# Reading a Nanobody Interface, One Substitution at a Time

The target is a chorismate pyruvate-lyase family protein from Bacteroidota; the sequence may be one domain of it. The binder is a nanobody, a single antibody domain that recognises its target mostly through three loops, CDR1, CDR2 and CDR3, supported by a framework.

Target: MYKQNNEFTNVDYILYELMHTTKSTTKLMERIAKMTLNVDLIKQSQYTVNEKFFLKRQTLLFFSSVYQPIIYSESLINFCNISHDQQRLLSSGSLTIGRVFSNQEIDKKNITIETIQSKAVMGKLACKSQEIYCKEYEMFVDKINIGIIKEYFSKETIQRAIC

Starting binder: QVQLQESGGGLVQAGGSLRLSCAASGSDFSKYILGWYRQAPGKLRELVAAILTDGRANYADSVKGRFTISRDNAKNTVYLQMNSLKAEDTAVYYCNAFLLGRSSVRNYWGQGTQVTVSS

This is the structural model for those sequences.
Amino acid sequence: MYKQNNEFTNVDYILYELMHTTKSTTKLMERIAKMTLNVDLIKQSQYTVNEKFFLKRQTLLFFSSVYQPIIYSESLINFCNISHDQQRLLSSGSLTIGRVFSNQEIDKKNITIETIQSKAVMGKLACKSQEIYCKEYEMFVDKINIGIIKEYFSKETIQRAIC
Amino acid sequence: QVQLQESGGGLVQAGGSLRLSCAASGSDFSKYILGWYRQAPGKLRELVAAILTDGRANYADSVKGRFTISRDNAKNTVYLQMNSLKAEDTAVYYCNAFLLGRSSVRNYWGQGTQVTVSS
């Protein structure tokens, strides 16, 4: 039995792609896992700053079980820069950000990647790894800045996508 | 700090070949995942090829069979051999060096080199 495709599913390369991609995280992870990426809303809140309306979301992204999450995401979305229908879809908590904007051009700018230690994030990811990566970026949809996204993951949690 | 310098870009006829080089200074390059990216005017940056620390390579579908990435760790250099060039390969090509460290992630970009393929 040969496994030629396993060379392209190396977790280090997946981490490399995830950290460098300026395109949809949802589409990337679904291509790798060949499964639909699901979302669980942990918390969201709305607030106003300088007469602009924002949504803050905390979500878990997973394939099989919310108890084996792949990515924990925190987002701050400027509702003034997206349509009323998109505001409603994001607020429902039922769709990933990448799915809400799937028919539009997604770009990511000012990407930073850091290693952090956080027991709270380890708990959300249900992982034992203390090496948590945080990818932070400004998300653009059709060249309009819609907000700031933080994606938290580890080698352990990304490995879940290829098993 | 790693600093990256691309070279080898230029004007070439369709069907021709070109070899890009990216030299690094300031660190041991052998521990880095190395990559080539390109960006054409009005388009998003895209991955062309990446080479892992163990030498395995991955390529964009559009360049498979035509381009070859390689590394020479002794010279701290990554190469992109580009054969059977097409007009669609016209872009600025960027070198990338990436390291997942225990305490920090290190991610460096070159300034880019122009490749222009004329028909």

Numbering is sequential along each chain, not an antibody scheme. The structures are modelled and the direction of every binding change is a computational prediction; no measurement has confirmed either.

The site centres on a target helix carrying Asp12, Tyr13, Leu15, Tyr16, Met19 and His20. Beside it lie strand residues such as Ile113, Thr115 and Tyr133, and loop residues including Glu105 and Glu131. In the starting model, the binder's CDR1 and CDR2 cover Tyr13 and Tyr16. CDR3 reaches along the helix to the strands, with Phe98 against Tyr16, Met19 and His20, and Arg102 in a salt bridge with Glu131. Framework residues Tyr37, Leu44 and Trp109 add contacts at the edges.

Each trial below starts from the incumbent, the best design so far.

## Trial 1: positions 58 and 103

Q: Is it true, as a colleague thinks, that the variant with serine in place of Asn58 and asparagine in place of Ser103 binds the target more poorly than the incumbent?

A: Yes, the colleague's view matches the prediction, and the drop is large. The incumbent stays. In CDR2, the binder's Asn58 rests against target Tyr13; in CDR3, Ser103 only grazes Thr115. The variant has no reliable modelled placement, so its new contacts can't be read. Serine is smaller than asparagine and may cover Tyr13 less well, though the two changes are not separated.

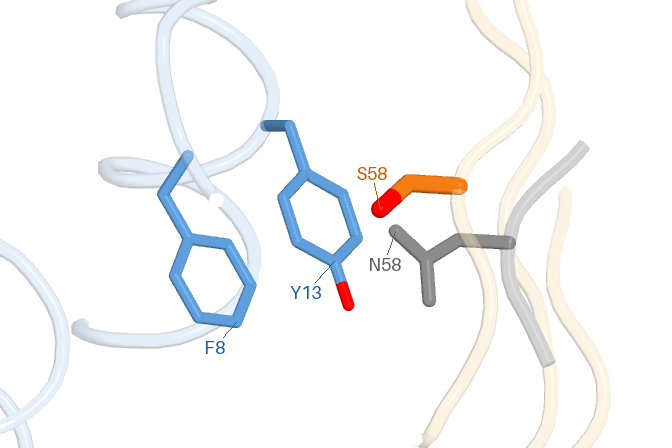
Serine in place of the binder's Asn58, near target Phe8 and Tyr13, with the old side chain in gray, the new one in orange and the target in blue. Only one of the repeated predictions is pictured each time, with dashes for its possible hydrogen bonds; the text counts only contacts that most of the models share.

## Trial 2: positions 35 and 98

Q: Is binding impaired by phenylalanine in place of Gly35 together with glutamate in place of Phe98?

A: Yes, severely impaired, by prediction, and neither substitution is kept. Gly35, in CDR1, lightly touches target Tyr16. Phe98, in CDR3, sits against Tyr16, Met19 and His20. With both changed, the model finds no dependable pose. A likely contributor is glutamate's negative charge, which suits a largely nonpolar contact poorly, but the added bulk at position 35 could matter too.

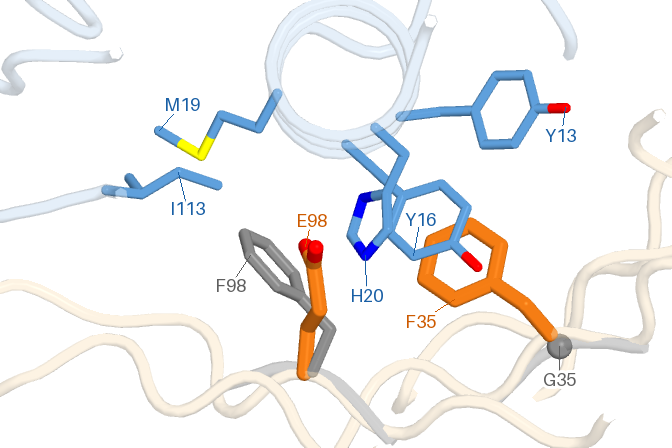
Glutamate in place of Phe98 and phenylalanine in place of Gly35, laid onto the earlier design's pose near target Tyr16, Met19 and His20.

## Trial 3: positions 58 and 100

Q: Will histidine in place of Asn58, with methionine in place of Leu100, let the binder engage the target more strongly?

A: Yes, more strongly, according to the prediction. Both substitutions carry forward into a new incumbent. His58 keeps the CDR2 contact with target Tyr13. In CDR3, Met100 holds on to Leu15, Met19 and Tyr133, as Leu100 did, and also reaches Asp12. Elsewhere, the binder's Leu47 now meets Tyr13, and Arg102 lies closer along Glu131. Methionine's longer, flexible side chain plausibly explains the extra reach, but the gain belongs to the pair.

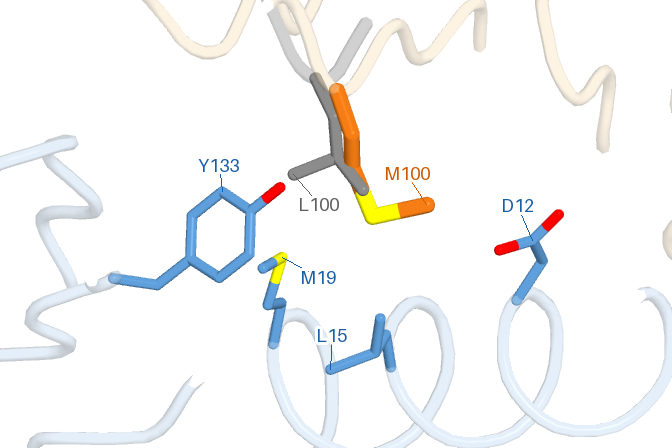
Methionine in place of the binder's Leu100, near target Asp12, Leu15, Met19 and Tyr133.

## Trial 4: positions 52 and 98

Q: True or false: with isoleucine in place of Leu52 and leucine in place of Phe98, the binder no longer binds the target as well as the incumbent?

A: True; it is predicted to bind far less well, and the incumbent is unchanged. Leu52, in CDR2, contacts target Thr9 and Tyr13, while Phe98 covers Tyr16, Met19 and His20. The variant's pose is too uncertain to show what replaces them. Leucine is nonpolar like phenylalanine but lacks the aromatic ring, which may count beside Tyr16 and His20. The isoleucine may also contribute.

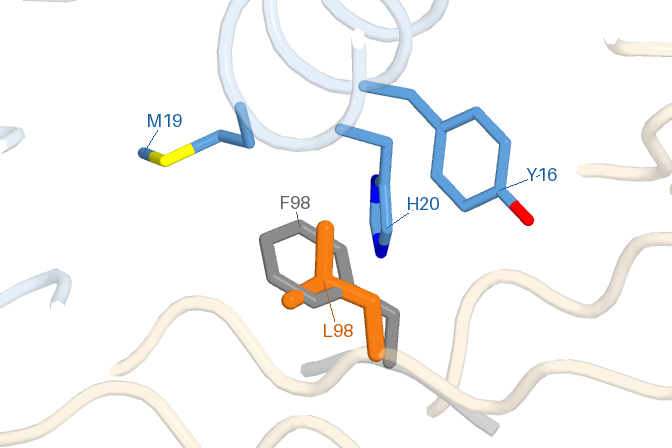
Leucine in place of the binder's Phe98, near target Tyr16, Met19 and His20.

## Trial 5: positions 33 and 54

Q: Is the variant with proline in place of Ile33 and alanine in place of Asp54 predicted to be the better binder here?

A: No, it is predicted to be much worse, so both original residues remain. Ile33, in CDR1, packs against target Asp12 and Tyr16; Asp54, in CDR2, hydrogen-bonds to Thr9. No trustworthy arrangement emerges for the variant. Alanine cannot make a side-chain hydrogen bond, and proline restricts the backbone, so either change could plausibly do harm.

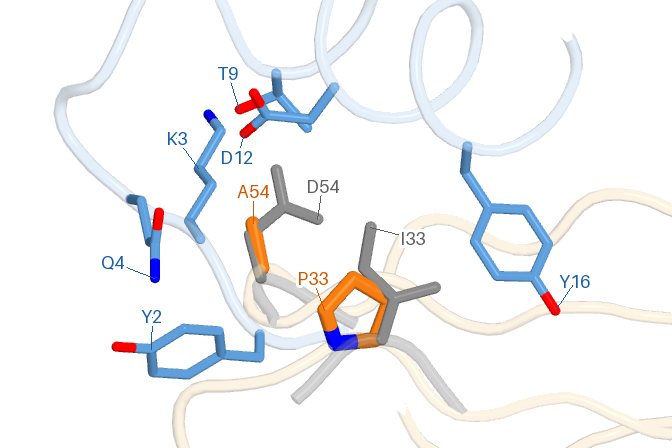
Proline in place of Ile33 and alanine in place of Asp54, laid onto the earlier design's pose near target Thr9, Asp12 and Tyr16.

## Trial 6: positions 54 and 100

Q: Does methionine in place of Asp54, alongside lysine in place of Met100, compromise recognition of the target?

A: Yes, recognition is badly compromised in the prediction, and the incumbent stands. Asp54 loses its polar group, which bonds to target Thr9. Met100 gives up a nonpolar side chain that nestles among Asp12, Leu15, Met19 and Tyr133. The new interface cannot be modelled with confidence. Lysine's charge probably sits badly near Leu15 and Met19, even with Asp12 close by, but the shares of blame are unknown.

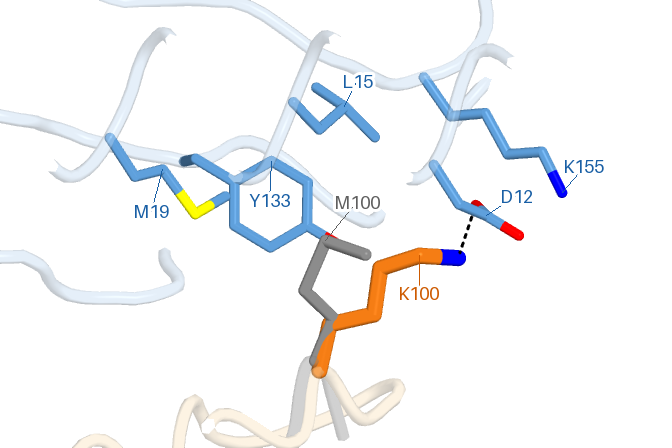
Lysine in place of the binder's Met100, near target Asp12, Leu15, Met19 and Tyr133.

## Trial 7: positions 56 and 104

Q: Is it true, as a colleague suspects, that valine in place of Arg56 plus arginine in place of Ser104 gives a poorer binder than the incumbent?

A: No, this variant is predicted to bind more strongly. It becomes the incumbent, with Val56 and Arg104 carried forward. In CDR2, Arg56 lies against target Thr9, whereas Val56 makes no lasting contact. In CDR3, Arg104 merely skims Thr115, much as Ser104 did. The listed contacts therefore don't explain the gain, and nothing shows which substitution supplies it.

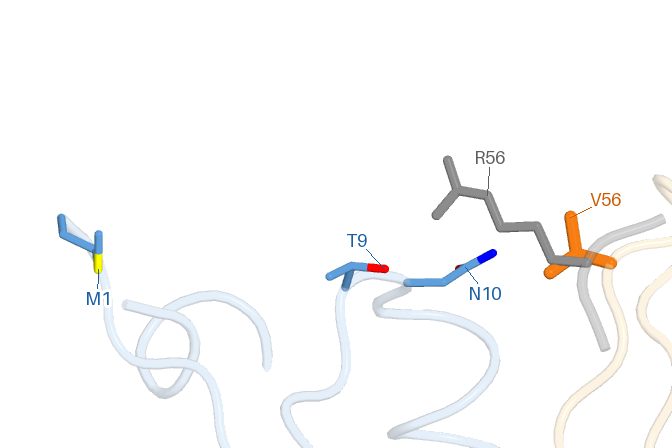
Valine in place of the binder's Arg56, near target Met1, Thr9 and Asn10.

## Trial 8: positions 52 and 54

Q: Is binding impaired by aspartate in place of Leu52 and valine in place of Asp54?

A: Yes, heavily impaired, the prediction says; neither change is adopted. In the current model, the binder's Leu52 packs against target Asn10 and Tyr13, and Asp54 has only slight contact with Asn10. The variant yields no pose worth interpreting. Placing a negative charge where a nonpolar side chain meets Tyr13 is a plausible cause, though the loss of Asp54 is tested at the same time.

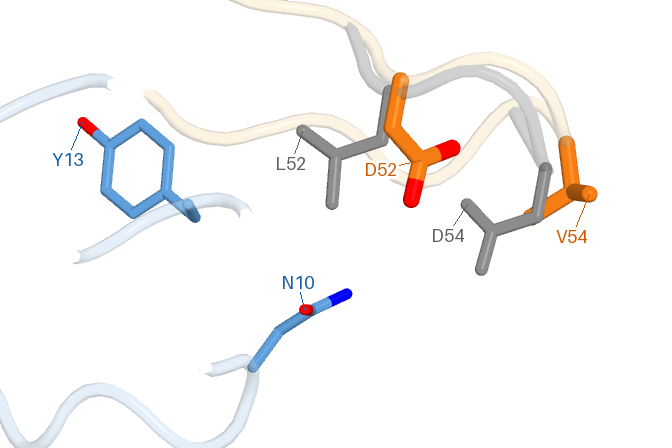
Aspartate in place of Leu52 and valine in place of Asp54, laid onto the earlier design's pose near target Asn10 and Tyr13.

## Trial 9: positions 96 and 98

Q: Will valine in place of Asn96, combined with tyrosine in place of Phe98, let the binder engage the target more strongly?

A: No, far less strongly, as predicted, and the incumbent holds. Both positions are in CDR3. Asn96 hydrogen-bonds to target Tyr16, and Phe98 packs on Tyr16, Met19 and His20. What the new residues do is unclear, since the model is not confident. Valine cannot replace the side-chain hydrogen bond. Tyrosine keeps an aromatic ring but adds a hydroxyl, which may not fit there.

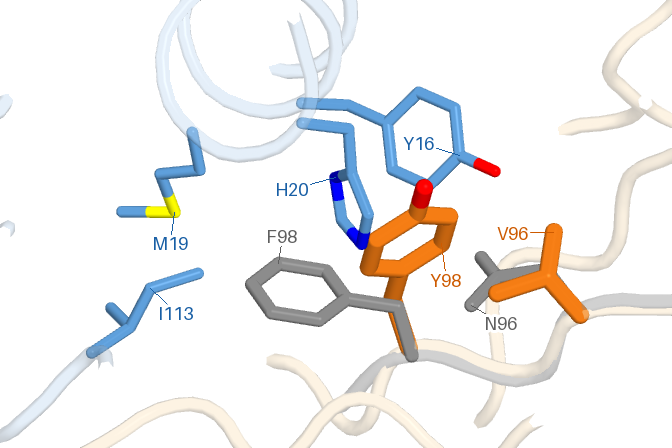
Tyrosine in place of Phe98 and valine in place of Asn96, laid onto the earlier design's pose near target Tyr16, Met19 and His20.

## Trial 10: positions 96 and 98

Q: True or false: with tyrosine in place of Asn96 and methionine in place of Phe98, the binder no longer binds the target as well as the incumbent?

A: True; a large loss is predicted, and Asn96 and Phe98 both stay. The same contacts are at stake: Asn96 with target Tyr16, and Phe98 with Tyr16, Met19 and His20. Again the variant's placement is unresolved. Tyrosine is much bulkier than asparagine, and methionine has no ring, so crowding and a poorer nonpolar fit are both possible.

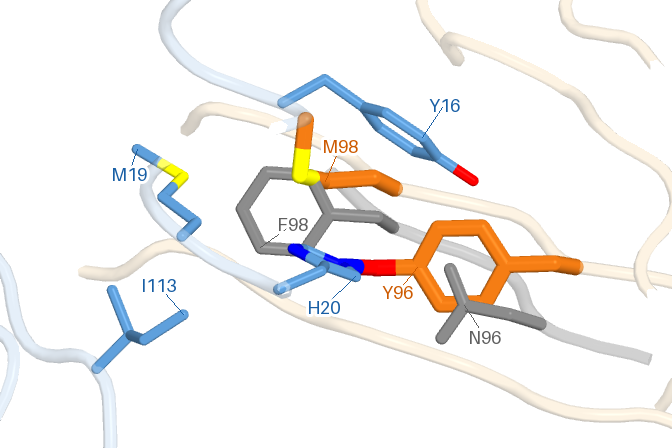
Methionine in place of Phe98 and tyrosine in place of Asn96, near target Tyr16, Met19 and His20.

## Trial 11: positions 98 and 103

Q: Is the variant with tryptophan in place of Phe98 and alanine in place of Ser103 predicted to be the better binder here?

A: No, it is predicted to be far worse, and the incumbent continues. Phe98 has broad contact with target Tyr16, Met19 and His20, while Ser103 scarcely meets Thr115. The variant's contacts can't be assigned. Tryptophan is aromatic but larger than phenylalanine, so it may be too big for this spot; the alanine's effect remains untested on its own.

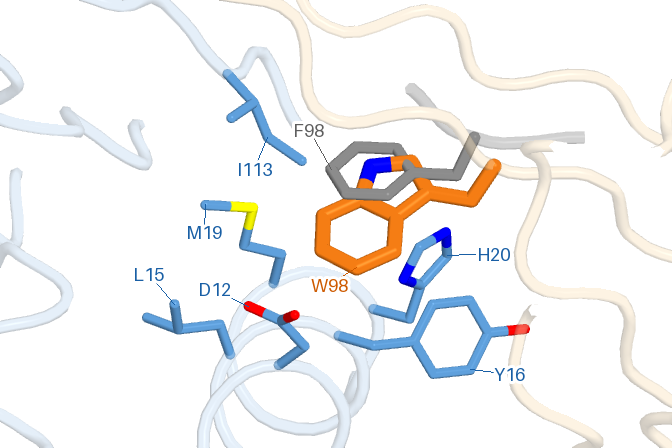
Tryptophan in place of the binder's Phe98, near target Leu15, Tyr16, Met19 and His20.

## Trial 12: positions 54 and 58

Q: Does histidine in place of Asp54, with methionine in place of His58, compromise recognition of the target?

A: Yes, the prediction is a serious loss of recognition, and the incumbent keeps both CDR2 residues. Asp54 is only lightly in touch with target Asn10, but His58 packs on Tyr13. No firm pose exists for the variant. Methionine lacks histidine's aromatic ring and polarity, which may suit Tyr13 less, while histidine at 54 removes a negative charge. The pair leaves the cause open.

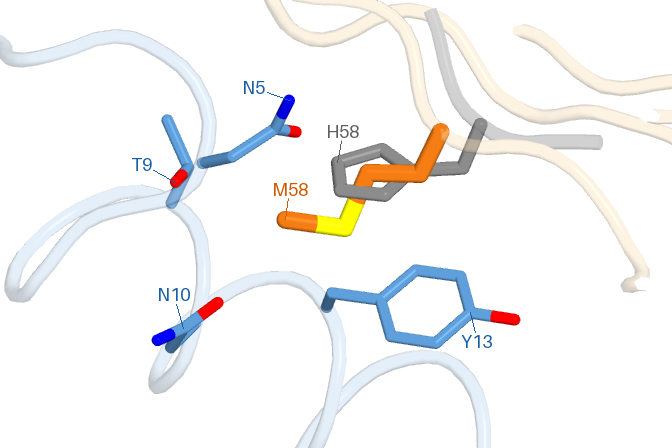
Methionine in place of the binder's His58, near target Asn5, Thr9, Asn10 and Tyr13.

## Trial 13: positions 52 and 107

Q: Is it true, as a colleague believes, that tyrosine in place of Leu52 and methionine in place of Asn107 make a poorer binder than the incumbent?

A: Yes, the prediction agrees, by a wide margin. The incumbent is retained. Leu52 packs on target Asn10 and Tyr13 from CDR2; Asn107, late in CDR3, both packs on and hydrogen-bonds to His20. The replacement contacts are not resolved. Methionine cannot preserve that side-chain hydrogen bond, and tyrosine is bulkier than leucine, so either end of the interface may suffer.

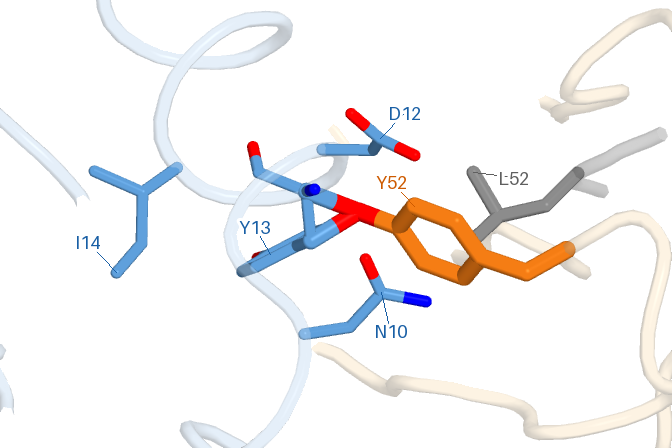
Tyrosine in place of the binder's Leu52, near target Asn10, Asp12, Tyr13 and Ile14.

## Trial 14: positions 96 and 98

Q: Is binding impaired by leucine in place of Asn96 and isoleucine in place of Phe98?

A: Yes, strongly impaired, in the model's estimate; neither enters the incumbent. Asn96's hydrogen bond to target Tyr16 and Phe98's packing on Tyr16, Met19 and His20 are both put at risk, and no credible new pose shows a substitute. Leucine has no polar group for the bond, and isoleucine has no aromatic ring. Either loss could matter.

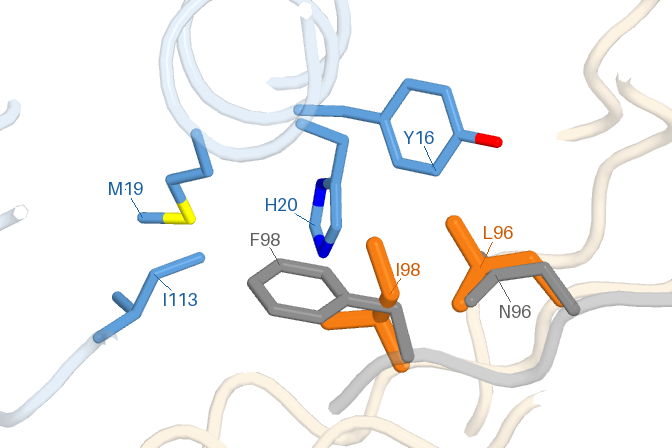
Isoleucine in place of Phe98 and leucine in place of Asn96, near target Tyr16, Met19 and His20.

## Trial 15: positions 50 and 104

Q: Will phenylalanine in place of Ala50, together with tyrosine in place of Arg104, let the binder engage the target more strongly?

A: No, much less strongly, by prediction, so Ala50 and Arg104 remain. The small Ala50, in CDR2, fits against target Tyr13 and Tyr16. Arg104, in CDR3, has just a passing contact with Thr115. The variant cannot be placed reliably. Phenylalanine is far larger than alanine and may crowd the two tyrosines, though the change at 104 is not ruled out.

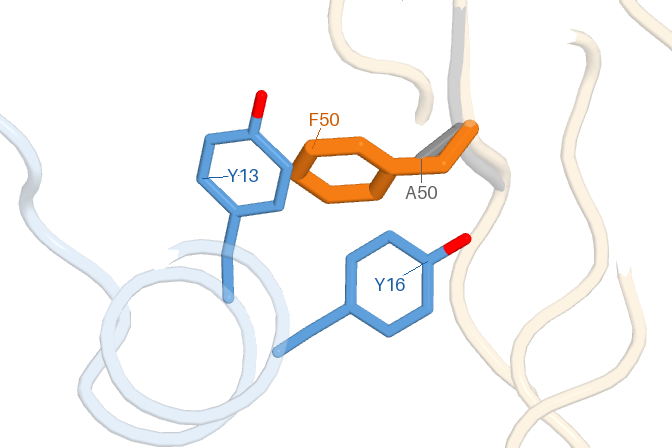
Phenylalanine in place of the binder's Ala50, laid onto the earlier design's pose near target Tyr13 and Tyr16.

## Trial 16: positions 33 and 58

Q: True or false: with leucine in place of Ile33 and arginine in place of His58, the binder no longer binds the target as well as the incumbent?

A: True; it is predicted to bind far less well, and the incumbent is untouched. Ile33 packs on target Tyr16 from CDR1, and His58 on Tyr13 from CDR2. The variant's interface stays undefined. Arginine brings a larger, charged side chain to Tyr13, perhaps a poor match. Leucine resembles isoleucine but is shaped differently, so its part is harder to judge.

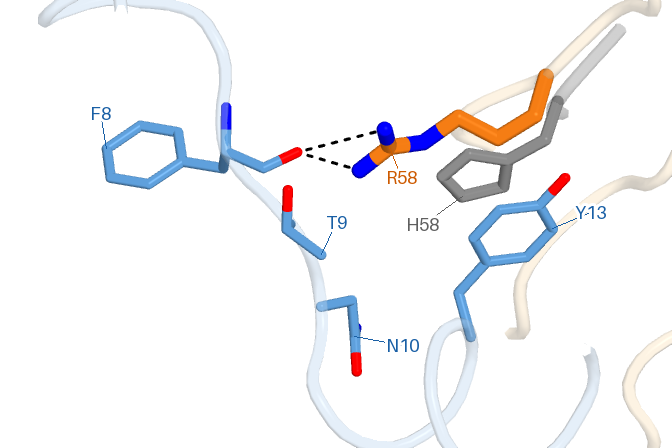
Arginine in place of the binder's His58, near target Phe8, Thr9, Asn10 and Tyr13.

## Trial 17: positions 96 and 100

Q: Is the variant with histidine in place of Asn96 and asparagine in place of Met100 predicted to be the better binder here?

A: No, it is predicted to be far worse, and the incumbent is kept. Asn96 hydrogen-bonds to target Tyr16, and Met100 packs on Asp12, Leu15 and Met19. The new pose is not dependable. Asparagine is shorter and more polar than methionine, a likely mismatch with Leu15 and Met19. Histidine can hydrogen-bond, but evidently that does not rescue the pair.

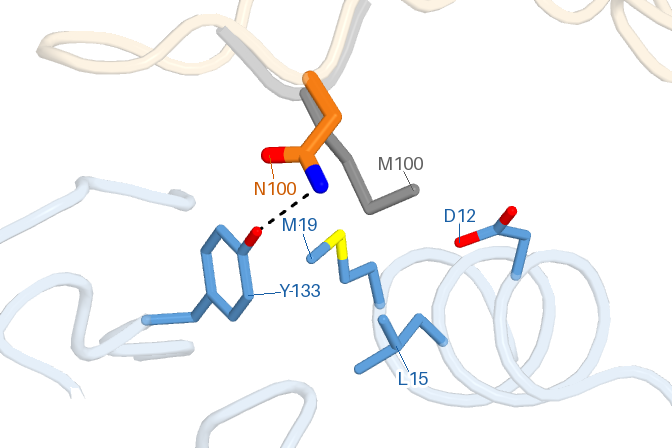
Asparagine in place of the binder's Met100, near target Asp12, Leu15, Met19 and Tyr133.

## Trial 18: positions 102 and 103

Q: Does threonine in place of Arg102, with glycine in place of Ser103, compromise recognition of the target?

A: No, recognition is predicted to improve, and both substitutions join the incumbent. Arg102 forms a salt bridge with target Glu131, while Thr102 only skirts it. In exchange, the backbone of Gly103 hydrogen-bonds to Thr115 and Glu131, and the backbone of the unchanged Gly101 to Glu131 and Tyr133. Glycine's lack of a side chain may let this stretch of CDR3 come closer, but the two substitutions are not tested apart.

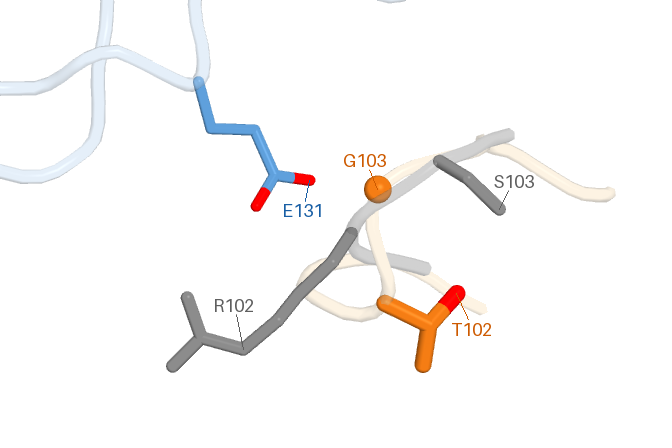
Threonine in place of Arg102 and glycine in place of Ser103, near target Glu131.

## The best design

The last incumbent is the overall best, predicted to bind far better than the starting design. It carries Val56, His58, Met100, Thr102, Gly103 and Arg104.

Final binder: QVQLQESGGGLVQAGGSLRLSCAASGSDFSKYILGWYRQAPGKLRELVAAILTDGVAHYADSVKGRFTISRDNAKNTVYLQMNSLKAEDTAVYYCNAFLMGTGRVRNYWGQGTQVTVSS

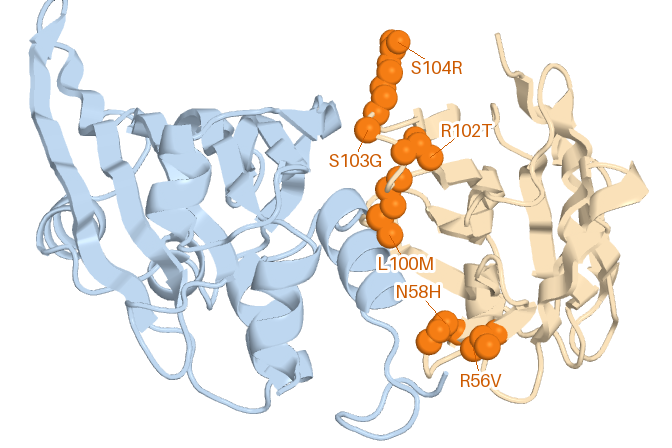
The whole final complex, with the target in pale blue, the binder in pale orange and the side chains that differ from the start as orange spheres.

## What this target wants from a binder

The predictions favor a CDR3 that lies along the target helix. Position 98 looks the most demanding: phenylalanine faces Tyr16, Met19 and His20, and charged, aliphatic and other aromatic replacements all accompany large losses, though always with a second substitution. Beside it, asparagine at 96 is favored for its hydrogen bond to Tyr16. Position 100 favors a long nonpolar side chain, with methionine preferred to lysine or asparagine.

In CDR2, the surface around Tyr13 favors leucine at 52, small alanine at 50 and histidine at 58. Aspartate at 54 also seems worth keeping, although its contact is slight in later models. In CDR1, isoleucine at 33 is favored against Tyr16. Near Glu131, backbone hydrogen bonds from a glycine-containing loop appear able to replace an arginine salt bridge.

What to avoid, then, is charge or extra bulk against the helix, and the loss of polar groups that bond to Tyr16 or His20. Because the substitutions come in pairs, these remain leanings rather than proven rules for any single position. Tyr37, Leu44, Val105 and Trp109 also make contacts in the final model, but no trial tests them.